The starting design was an antibody Fv directed at the molybdopterin synthase sulfur carrier subunit of an unclassified Salinivibrio. All structures and binding outcomes described here were computed, not measured.

Target sequence: MIEIRFFGLLRERIGESVISLEVPTPLPVSELIKHLIEQNTAFLWLNDLDVISAVNHTIVESDFSINKNDEVAFFPPVTGG

Starting design: VH: QVQLVQSGAEVKKPGSSVKVSCKASGGKGEVLAFSWVRQAPGQGLEWMGWIFAKYGKLNYAQKFQGRVIITADESSNTAYMELNSLKSEDTAVYYCAKARVTYDEYDEDEFRFTLDIWGQGTMVTVSS VL: DIVLTQTPLSLPVSLGDQASISCRSSQSLLDSGGDTNLHWYLQKPGQSPKLLIYKVSNRASGVPDRFSGSGSGTDFTLKISRVEAEDLGVYFCSQVGEGNRFTFGAGTKLELK

Structure prediction before any mutation:
């Protein structure tokens, strides 16, 4: 069981702030994103917006491995500069 | 586990510049920020600046603004610190450290750095 | 910049003693999110600093439970319940503030009597 949170613009676009998902673990963040998109095309925003990923409050790359009961978070990219 | 290996010791003359490298290896999946901290002989720790290259961000300590240049090469996971216009009081061990980068759900637009792994240090001696 | 004041600067001990090190900040370290980014490092002779305690009271990986941190606001304490030879060295407190700007205490040297 993995808890997934969406922040900022992603929360608005996807229409959810928190979901829970049962998937086989361990899996990388990139595979979680693929799984989400396969279930609902609303999650295409996770690819379209070059998002920032976190696992258990730590910012991670997309190849980071998610374990059972982990919390995953997605943020829109930081713009500006 | 991330490991940080720094370039070797250097002896420099006043007025010159030094560039120290810090290569990260190991550690899968963490997004890295690099911080530079120096320690003069028998003294405490003094923060110089950090770089978060993935997002094009950096910050310098006011004391070093204008003399320090911190850069990174993401393809080689290497950070660099260049200190210009060297003086004898710049004699120190220069450490790079990696930051664990976290978020706070109550302040979702500000990431937090914790320096969790440090390199072995690079002795820079400035003498005539 | 936020100033961290450590006391004592030198702490002579015998092995097996309890040791206590204080770090006091010039202003509250409680941020708007309710976190306190006050950290402790140990630098053993001839070595780099190593993270010991983060966010006041959390032990870093591999740190024995004889180390504990406490405090809030401006006053913080690191305790060692029974000093061992491997604990000797210089202890630094550190804070991380706005813009991820770091400051460090001057250090406390834990040494044998």
């Amino acid at each position: 069981m993995i808890e997934i949170r969406f922040f900022g613009l992603l929360r608005e676009r996807i229409g959810e702030s928190v979901i829970s998902l049962e998937v086989p673990t361990p899996l990388p963040v990139s595979e979680l994103i693929k799984h989400l998109i396969e279930q609902n095309t609303a999650f295409l925003w996770l690819n379209d917006l070059d998002v920032i990923s976190a696992v258990n409050h730590t910012i991670v790359e997309s190849d980071f491995s998610i374990n059972k009961n982990d919390e995953v978070a997605f943020f829109p990219p930081v713009t500006g500069g | 586990q991330v490991q940080l290996v720094q370039s070797g010791a250097e002896v420099k003359k006043p007025g010159s510049s030094v560039k120290v490298s810090c290569k990260a290896s190991g550690g899968k999946g963490e997004v890295l920020a690099f911080s530079w901290v120096r320690q003069a002989p028998g003294q405490g720790l003094e923060w110089m600046g950090w770089i978060f290259a993935k997002y094009g961000k950096l910050n310098y300590a006011q004391k070093f603004q204008g003399r320090v240049i911190i850069t990174a090469d993401e393809s080689s996971n290497t950070a660099y610190m260049e200190l210009n216009s060297l003086k004898s009081e710049d004699t120190a061990v220069y450490y790079c450290a990696k930051a664990r980068v976290t978020y706070d759900e109550y302040d979702e637009d500000e990431f937090r750095f914790t320096l969790d792994i440090w390199g072995q240090g690079t002795m820079v001696t400035v003498s005539s | 910049d936020i100033v961290l004041t450590q006391t004592p600067l030198s702490l002579p001990v015998s092995l097996g003693d309890q040791a206590s090190i204080s770090c006091r900040s010039s202003q509250s370290l409680l941020d708007s999110g309710g976190d306190t980014n006050l950290h402790w490092y140990l630098q053993k002779p001839g070595q780099s600093p190593k993270l010991l305690i983060y966010k006041v009271s959390n032990r870093a990986s591999g740190v024995p439970d004889r180390f504990s941190g406490s405090g809030s606001g401006t006053d913080f304490t690191l305790k060692i319940s029974r000093v061992e030879a491997e604990d000797l060295g210089v202890y630094f407190c550190s804070q991380v503030g706005e813009g991820n700007r770091f400051t460090f205490g001057a250090g406390t040297k834990l040494e044998l009597k």

Numbering runs sequentially along each chain. The heavy chain supplied the contacts and received every swap, so target residues are labelled as such and all others are heavy-chain.

In CDR-H3, Val101 and Tyr103 made backbone hydrogen bonds with target Ile59 and His57, respectively. Tyr103 also lay against target Phe7, Ala54, Ala73 and Phe75, while Glu108 formed a salt bridge with target Arg11. Target Glu61 was held by the backbone of Gly29 in CDR-H1 and the charge of Lys54 in CDR-H2.

## Variant 1: V31F+F111W

Once heavy-chain V31F+F111W was introduced, the design became a far tighter predicted binder. Phe31 covered target Ile59, Val60 and Glu61, as valine had, and Trp111 stayed against target Ile52 and Ile59. Gly29 gained a backbone hydrogen bond to target Asp63. Larger rings probably filled this mostly nonpolar surface better, though neither swap was tested alone. This variant became the parent.

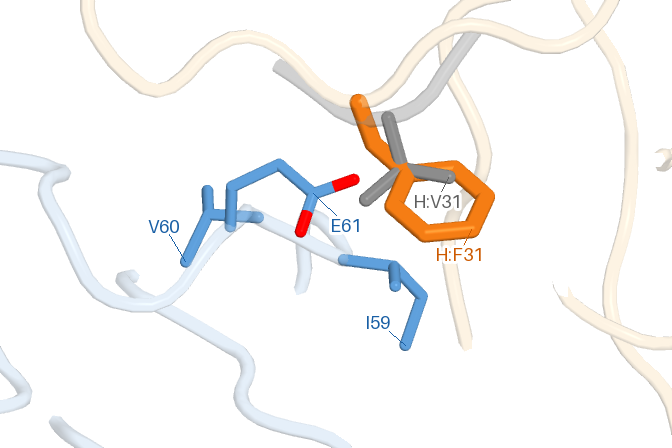
Heavy-chain V31F is shown beside target Ile59, Val60 and Glu61, with the old side chain gray, the new one orange and target residues blue. Each close-up shows one of several predicted models, with close polar atoms joined by dashes; the description keeps to bonds found in a majority of the models.

## Variant 2: Y55F+Y103Q

Given heavy-chain Y55F+Y103Q, the binder was expected to bind worse than the parent. Phe55 kept target Ile52 and added Ile59, but Gln103 retained only target Phe7 and Phe75. The pose shifted, and the backbone bonds from positions 101 and 103 disappeared. A flexible amide may have been a poor substitute for a broad ring.

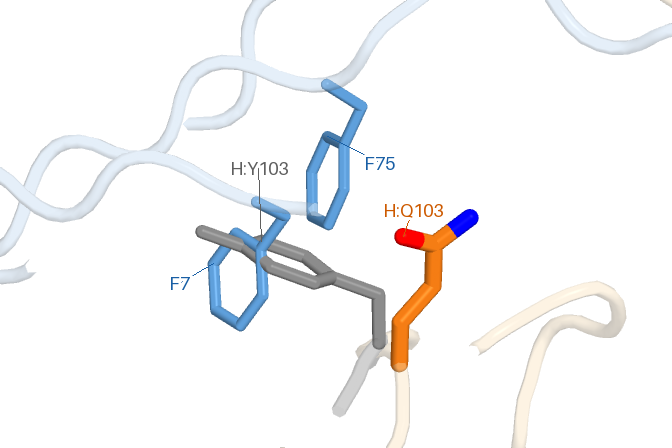
Heavy-chain Y103Q is shown with target Phe7 and Phe75, the old binder laid onto the new pose.

## Variant 3: F31D+Y55W

Under heavy-chain F31D+Y55W, predicted affinity moved sharply downward. Trp55 still met target Ile52, but Asp31 left target Ile59 and Val60 and only grazed Glu61. In the altered pose, Gly29 lost both hydrogen bonds and Lys54 switched its salt bridge to target Asp50. An acid likely suited neither the nonpolar patch nor the neighboring glutamate.

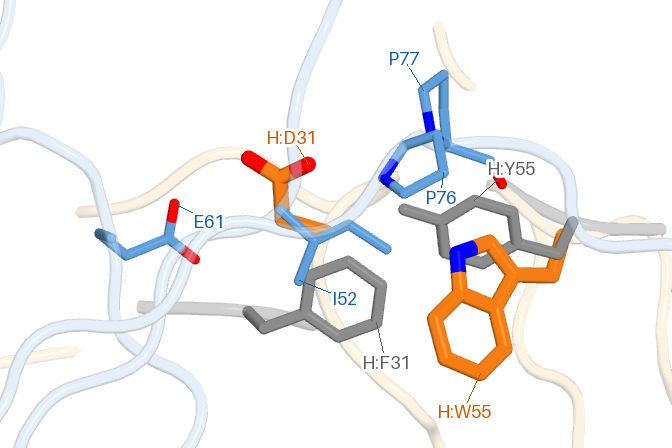
Heavy-chain F31D+Y55W is shown with target Ile52, Glu61, Pro76 and Pro77, the old binder laid onto the new pose.

## Variant 4: G29D+R100E

Heavy-chain G29D+R100E appeared highly detrimental to modelled binding. Asp29 gave up glycine's bonds to target Glu61 and Asp63, while Glu100 remained against target Thr58. Both swaps made the binder more negative, which this acidic target loop may have disfavored.

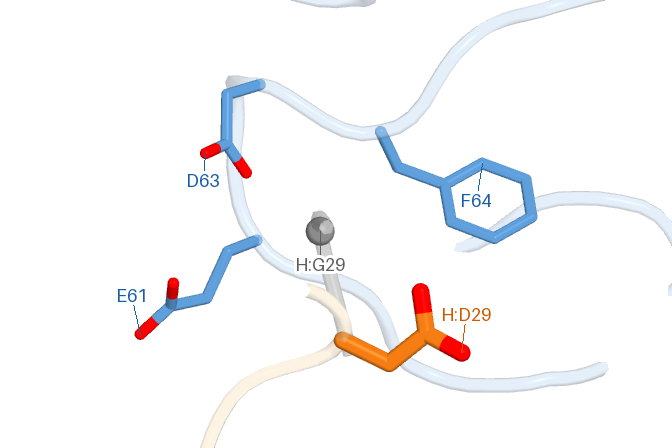
Heavy-chain G29D is shown with target Glu61, Asp63 and Phe64.

## Variant 5: F31V+V101A

In this model, heavy-chain F31V+V101A appeared to leave the binder worse at binding. Val31 kept the ring's neighbors and added a backbone bond to target Ile59, while Ala101 moved its own from target Ile59 to His57. Tyr103 lost its bond to that histidine. The smaller side chains may have let the loops slip along the target.

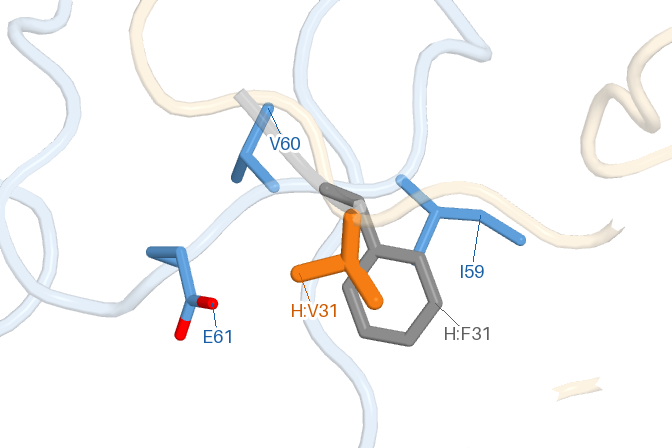
Heavy-chain F31V is shown with target Ile59, Val60 and Glu61.

## Variant 6: F31L+E105D

With heavy-chain F31L+E105D introduced, the design became a weaker predicted binder. Leu31 touched the same residues as phenylalanine, perhaps covering them less fully. Glu105 had only brushed target His57, whereas Asp105 sat near the like charge of target Glu71. Either change could have contributed.

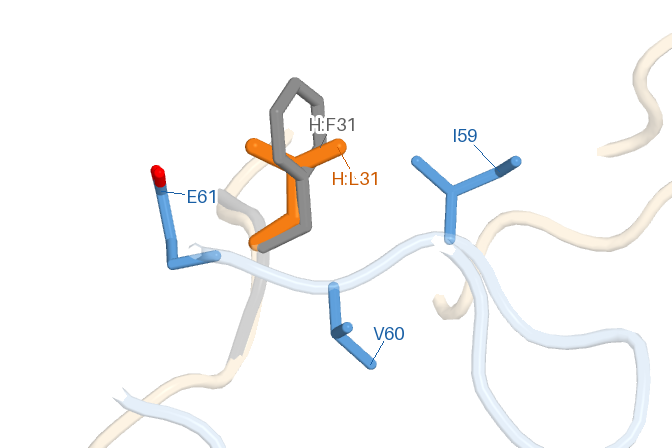
Heavy-chain F31L is shown with target Ile59, Val60 and Glu61.

## Variant 7: G29L+Y103D

Given heavy-chain G29L+Y103D, the binder was expected to bind far worse. It could not be placed reliably on the target, so its new contacts were unknown. Plausibly, leucine disturbed the close backbone approach of Gly29, and aspartate put a charge where Tyr103 had covered a largely nonpolar surface.

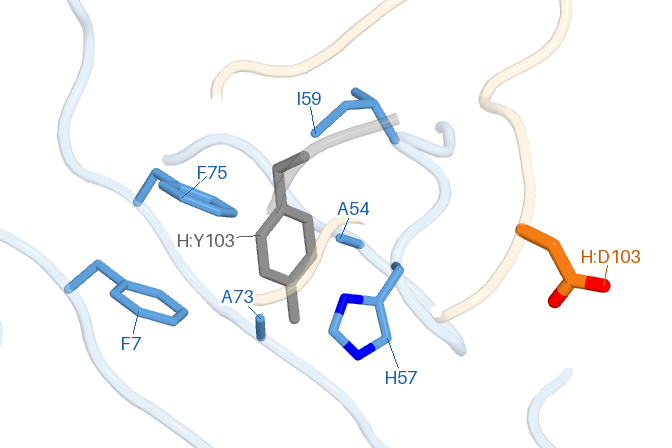
Heavy-chain Y103D is laid onto the parent's pose beside target Phe7, Ala54, His57, Ile59, Ala73 and Phe75.

## Variant 8: K28F+R100S

Under heavy-chain K28F+R100S, computed affinity fell steeply. Lys28 had hardly reached the target, while Phe28 rested on target Glu61 and Asp63. Ser100 nearly lost target Thr58. The pose moved and the salt bridges to target Glu61 and Arg11 broke. Removing two positive charges near an acidic loop may have outweighed the new ring contact.

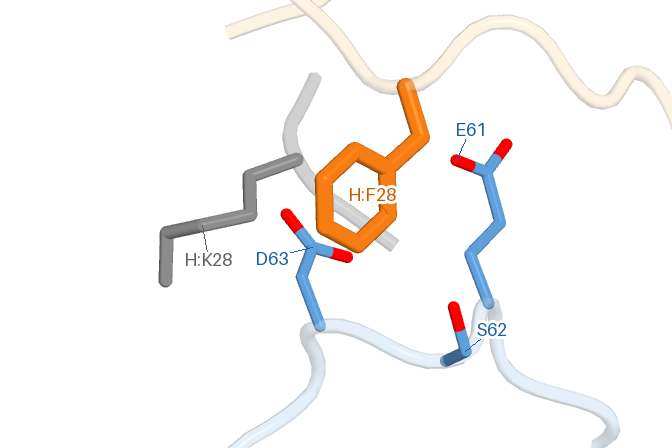
Heavy-chain K28F is shown with target Glu61, Ser62 and Asp63, the old binder laid onto the new pose.

## Variant 9: T102N+Y103F

Heavy-chain T102N+Y103F appeared strongly detrimental to predicted binding. Asn102 kept little of threonine's contact with target His57. Phe103 retained the tyrosine ring's neighbors, but the binder shifted and positions 101 and 103 lost their backbone bonds. Ring contacts alone seemed insufficient to hold the loop in place.

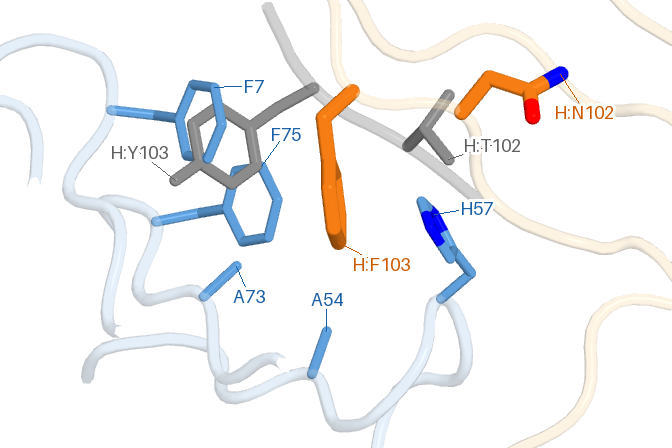
Heavy-chain T102N+Y103F is shown with target Phe7, Ala54, His57, Ala73 and Phe75, the old binder laid onto the new pose.

## Variant 10: K57R+Y103F

In this model, heavy-chain K57R+Y103F appeared to leave the binder far worse at binding. Arg57 traded lysine's hydrogen bond to the target Thr79 backbone for contact with target Val78 and Gly81. Phe103 kept its backbone bond but lost target Phe7, and the Glu108 salt bridge disappeared. A second large decline with Y103F suggested that the hydroxyl mattered, although that swap was never isolated.

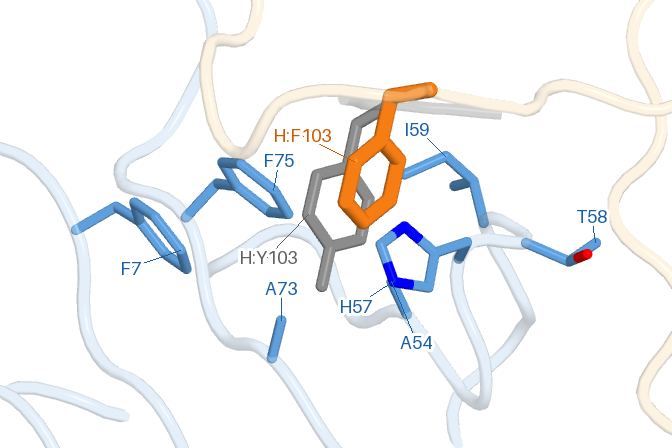
Heavy-chain Y103F is shown with target Phe7, Ala54, His57, Thr58, Ile59, Ala73 and Phe75.

## Variant 11: R100K+T102G

Once heavy-chain R100K+T102G was introduced, the design became a much weaker predicted binder. Lys100 preserved both the charge and the contact with target Thr58, but Gly102 scarcely reached target His57. So small a contact change explained little. Glycine may have loosened the backbone between the hydrogen-bonded Val101 and Tyr103.

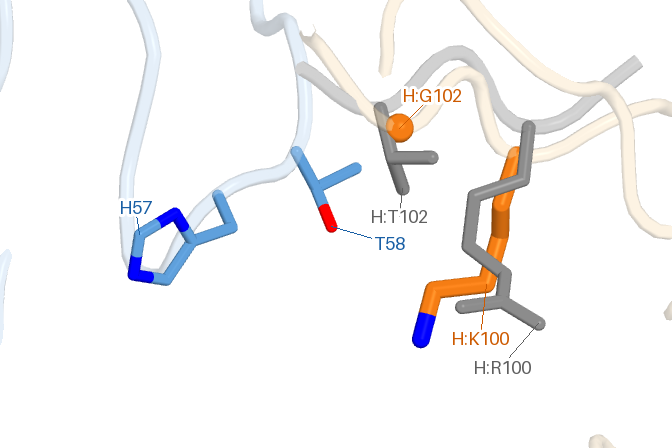
Heavy-chain R100K+T102G is shown with target His57 and Thr58.

## Variant 12: F31L+R100E

Given heavy-chain F31L+R100E, the binder was expected to bind worse. Leu31 kept the same partners and Glu100 added a hydrogen bond to target Thr58, but Gly29 lost its bond to target Asp63. The decline was milder than with G29D+R100E, hinting that G29D cost more than F31L.

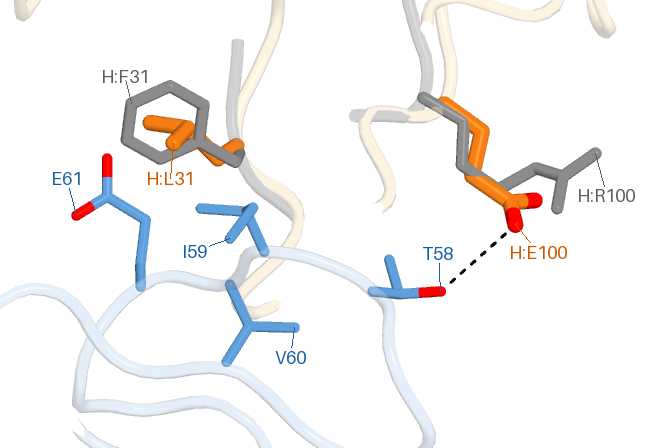
Heavy-chain F31L+R100E is shown with target Thr58, Ile59, Val60 and Glu61.

## Variant 13: E105D+E108P

Under heavy-chain E105D+E108P, predicted affinity moved upward. Asp105 turned a glancing contact with target His57 into packing and a hydrogen bond, despite lying near target Glu71. Pro108 surrendered the salt bridge to target Arg11 and the bond to target Gly8, but kept target Phe7 and added Phe75.

Proline's nonpolar ring probably suited those aromatics and may have stiffened the loop. Since E105D had also been part of a losing pair with F31L, any benefit from it may have depended on context. Both swaps were carried into the new parent.

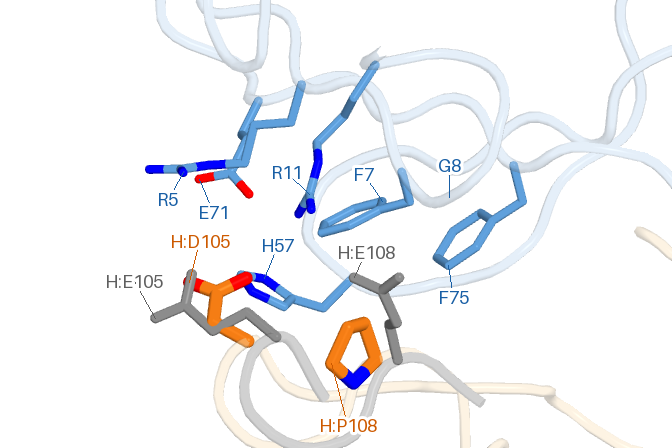
Heavy-chain E105D+E108P is shown with target Arg5, Phe7, Gly8, Arg11, His57, Glu71 and Phe75.

## Variant 14: E30Q+A53P

Heavy-chain E30Q+A53P appeared largely inconsequential for modelled binding. Position 30 only skimmed target Glu61 before and after, and position 53 had no stable contact in either form. Both were probably too peripheral for these swaps to matter, and the parent was kept.

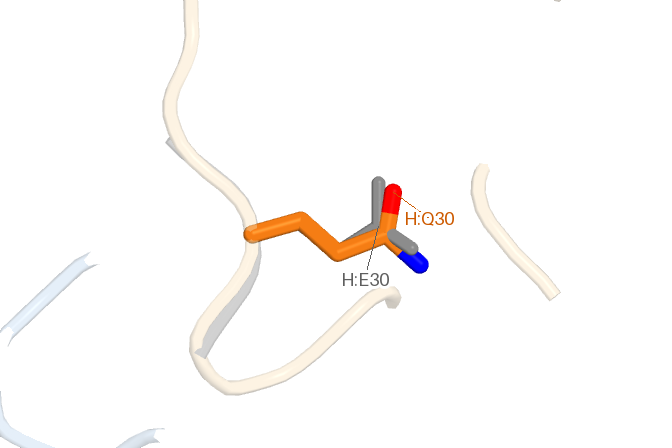
Heavy-chain E30Q is shown, with no target residue close enough to be drawn.

## Variant 15: K57F+D105Q

In this model, heavy-chain K57F+D105Q appeared to leave the binder worse at binding. Phe57 met target Val78, as lysine had. Gln105 removed the like-charge pairing with target Glu71 but lost the hydrogen bond and most contact with target His57, which may have been worth more.

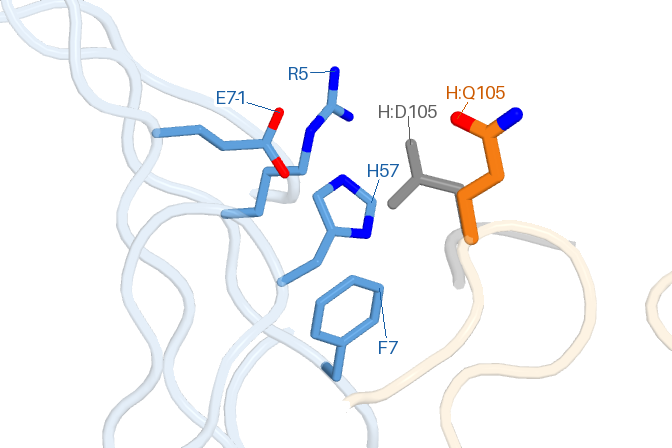
Heavy-chain D105Q is shown with target Arg5, Phe7, His57 and Glu71.

## Variant 16: R100L+P108K

With heavy-chain R100L+P108K introduced, the design became a far weaker predicted binder. Leu100 drew away from target Thr58, and Lys108 kept target Phe7 but not Phe75. The unchanged Asp105 also let go of target His57, consistent with proline having positioned it, though R100L could have shared the blame.

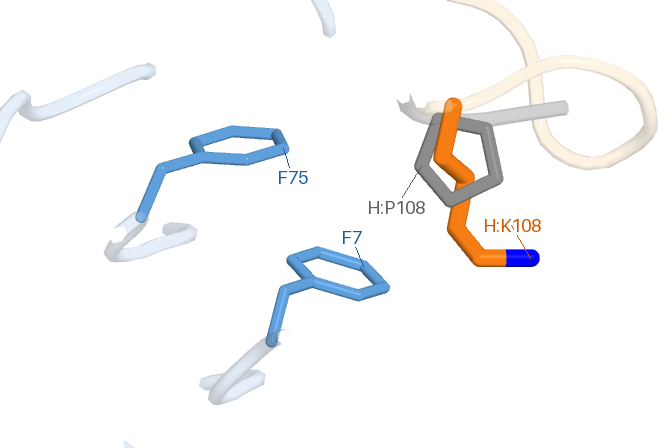
Heavy-chain P108K is shown with target Phe7 and Phe75.

## Variant 17: K57M+D105E

Given heavy-chain K57M+D105E, the binder was expected to bind worse. Met57 lost target Val78, and Trp111 lost a contact with target Phe75. Glu105 only brushed target Arg5 and His57, without aspartate's hydrogen bond. Because its charge was unchanged, that bond seemed to depend on side-chain length.

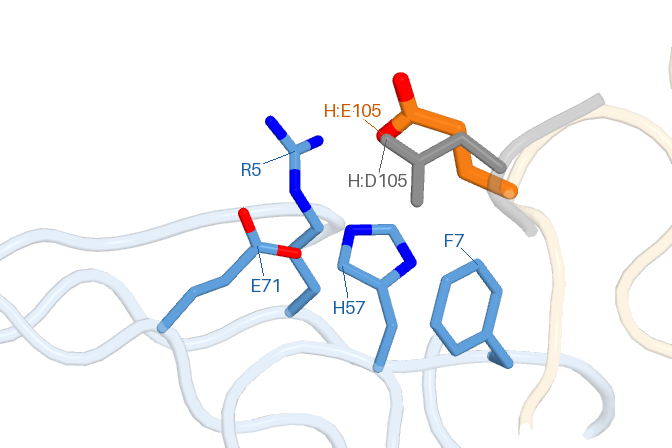
Heavy-chain D105E is shown with target Arg5, Phe7, His57 and Glu71.

## The final design and the target's preferences

Variant 13 was the best overall, carrying heavy-chain V31F+E105D+E108P+F111W. It was predicted to bind far better than the starting design, with a confidently modelled interface.

Final design: VH: QVQLVQSGAEVKKPGSSVKVSCKASGGKGEFLAFSWVRQAPGQGLEWMGWIFAKYGKLNYAQKFQGRVIITADESSNTAYMELNSLKSEDTAVYYCAKARVTYDDYDPDEWRFTLDIWGQGTMVTVSS VL: DIVLTQTPLSLPVSLGDQASISCRSSQSLLDSGGDTNLHWYLQKPGQSPKLLIYKVSNRASGVPDRFSGSGSGTDFTLKISRVEAEDLGVYFCSQVGEGNRFTFGAGTKLELK

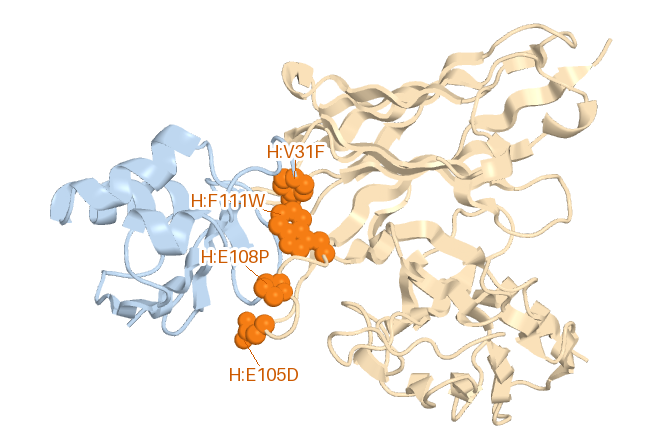
The whole final complex is shown with the target pale blue, the binder pale orange and side chains that differ from the start as orange spheres.

The predictions favored a binder whose backbone paired with target His57, Ile59 and Glu61 through heavy-chain Tyr103, Val101 and Gly29. Around those bonds they favored large aromatics at 31 and 111 over target Ile59, with tyrosine at 103 and proline at 108 against target Phe7 and Phe75. The preferred polar residues were a short aspartate at 105 beside target His57, Arg100 and Thr102 beside target Thr58, and Lys54 opposite target Glu61.

Because all swaps came in pairs, these individual preferences remained inferences. On that footing, the predictions argued against shrinking position 31, adding acids near target Glu61 and Asp63, and replacing heavy-chain Gly29, Arg100, Thr102 or Tyr103, the last even with phenylalanine.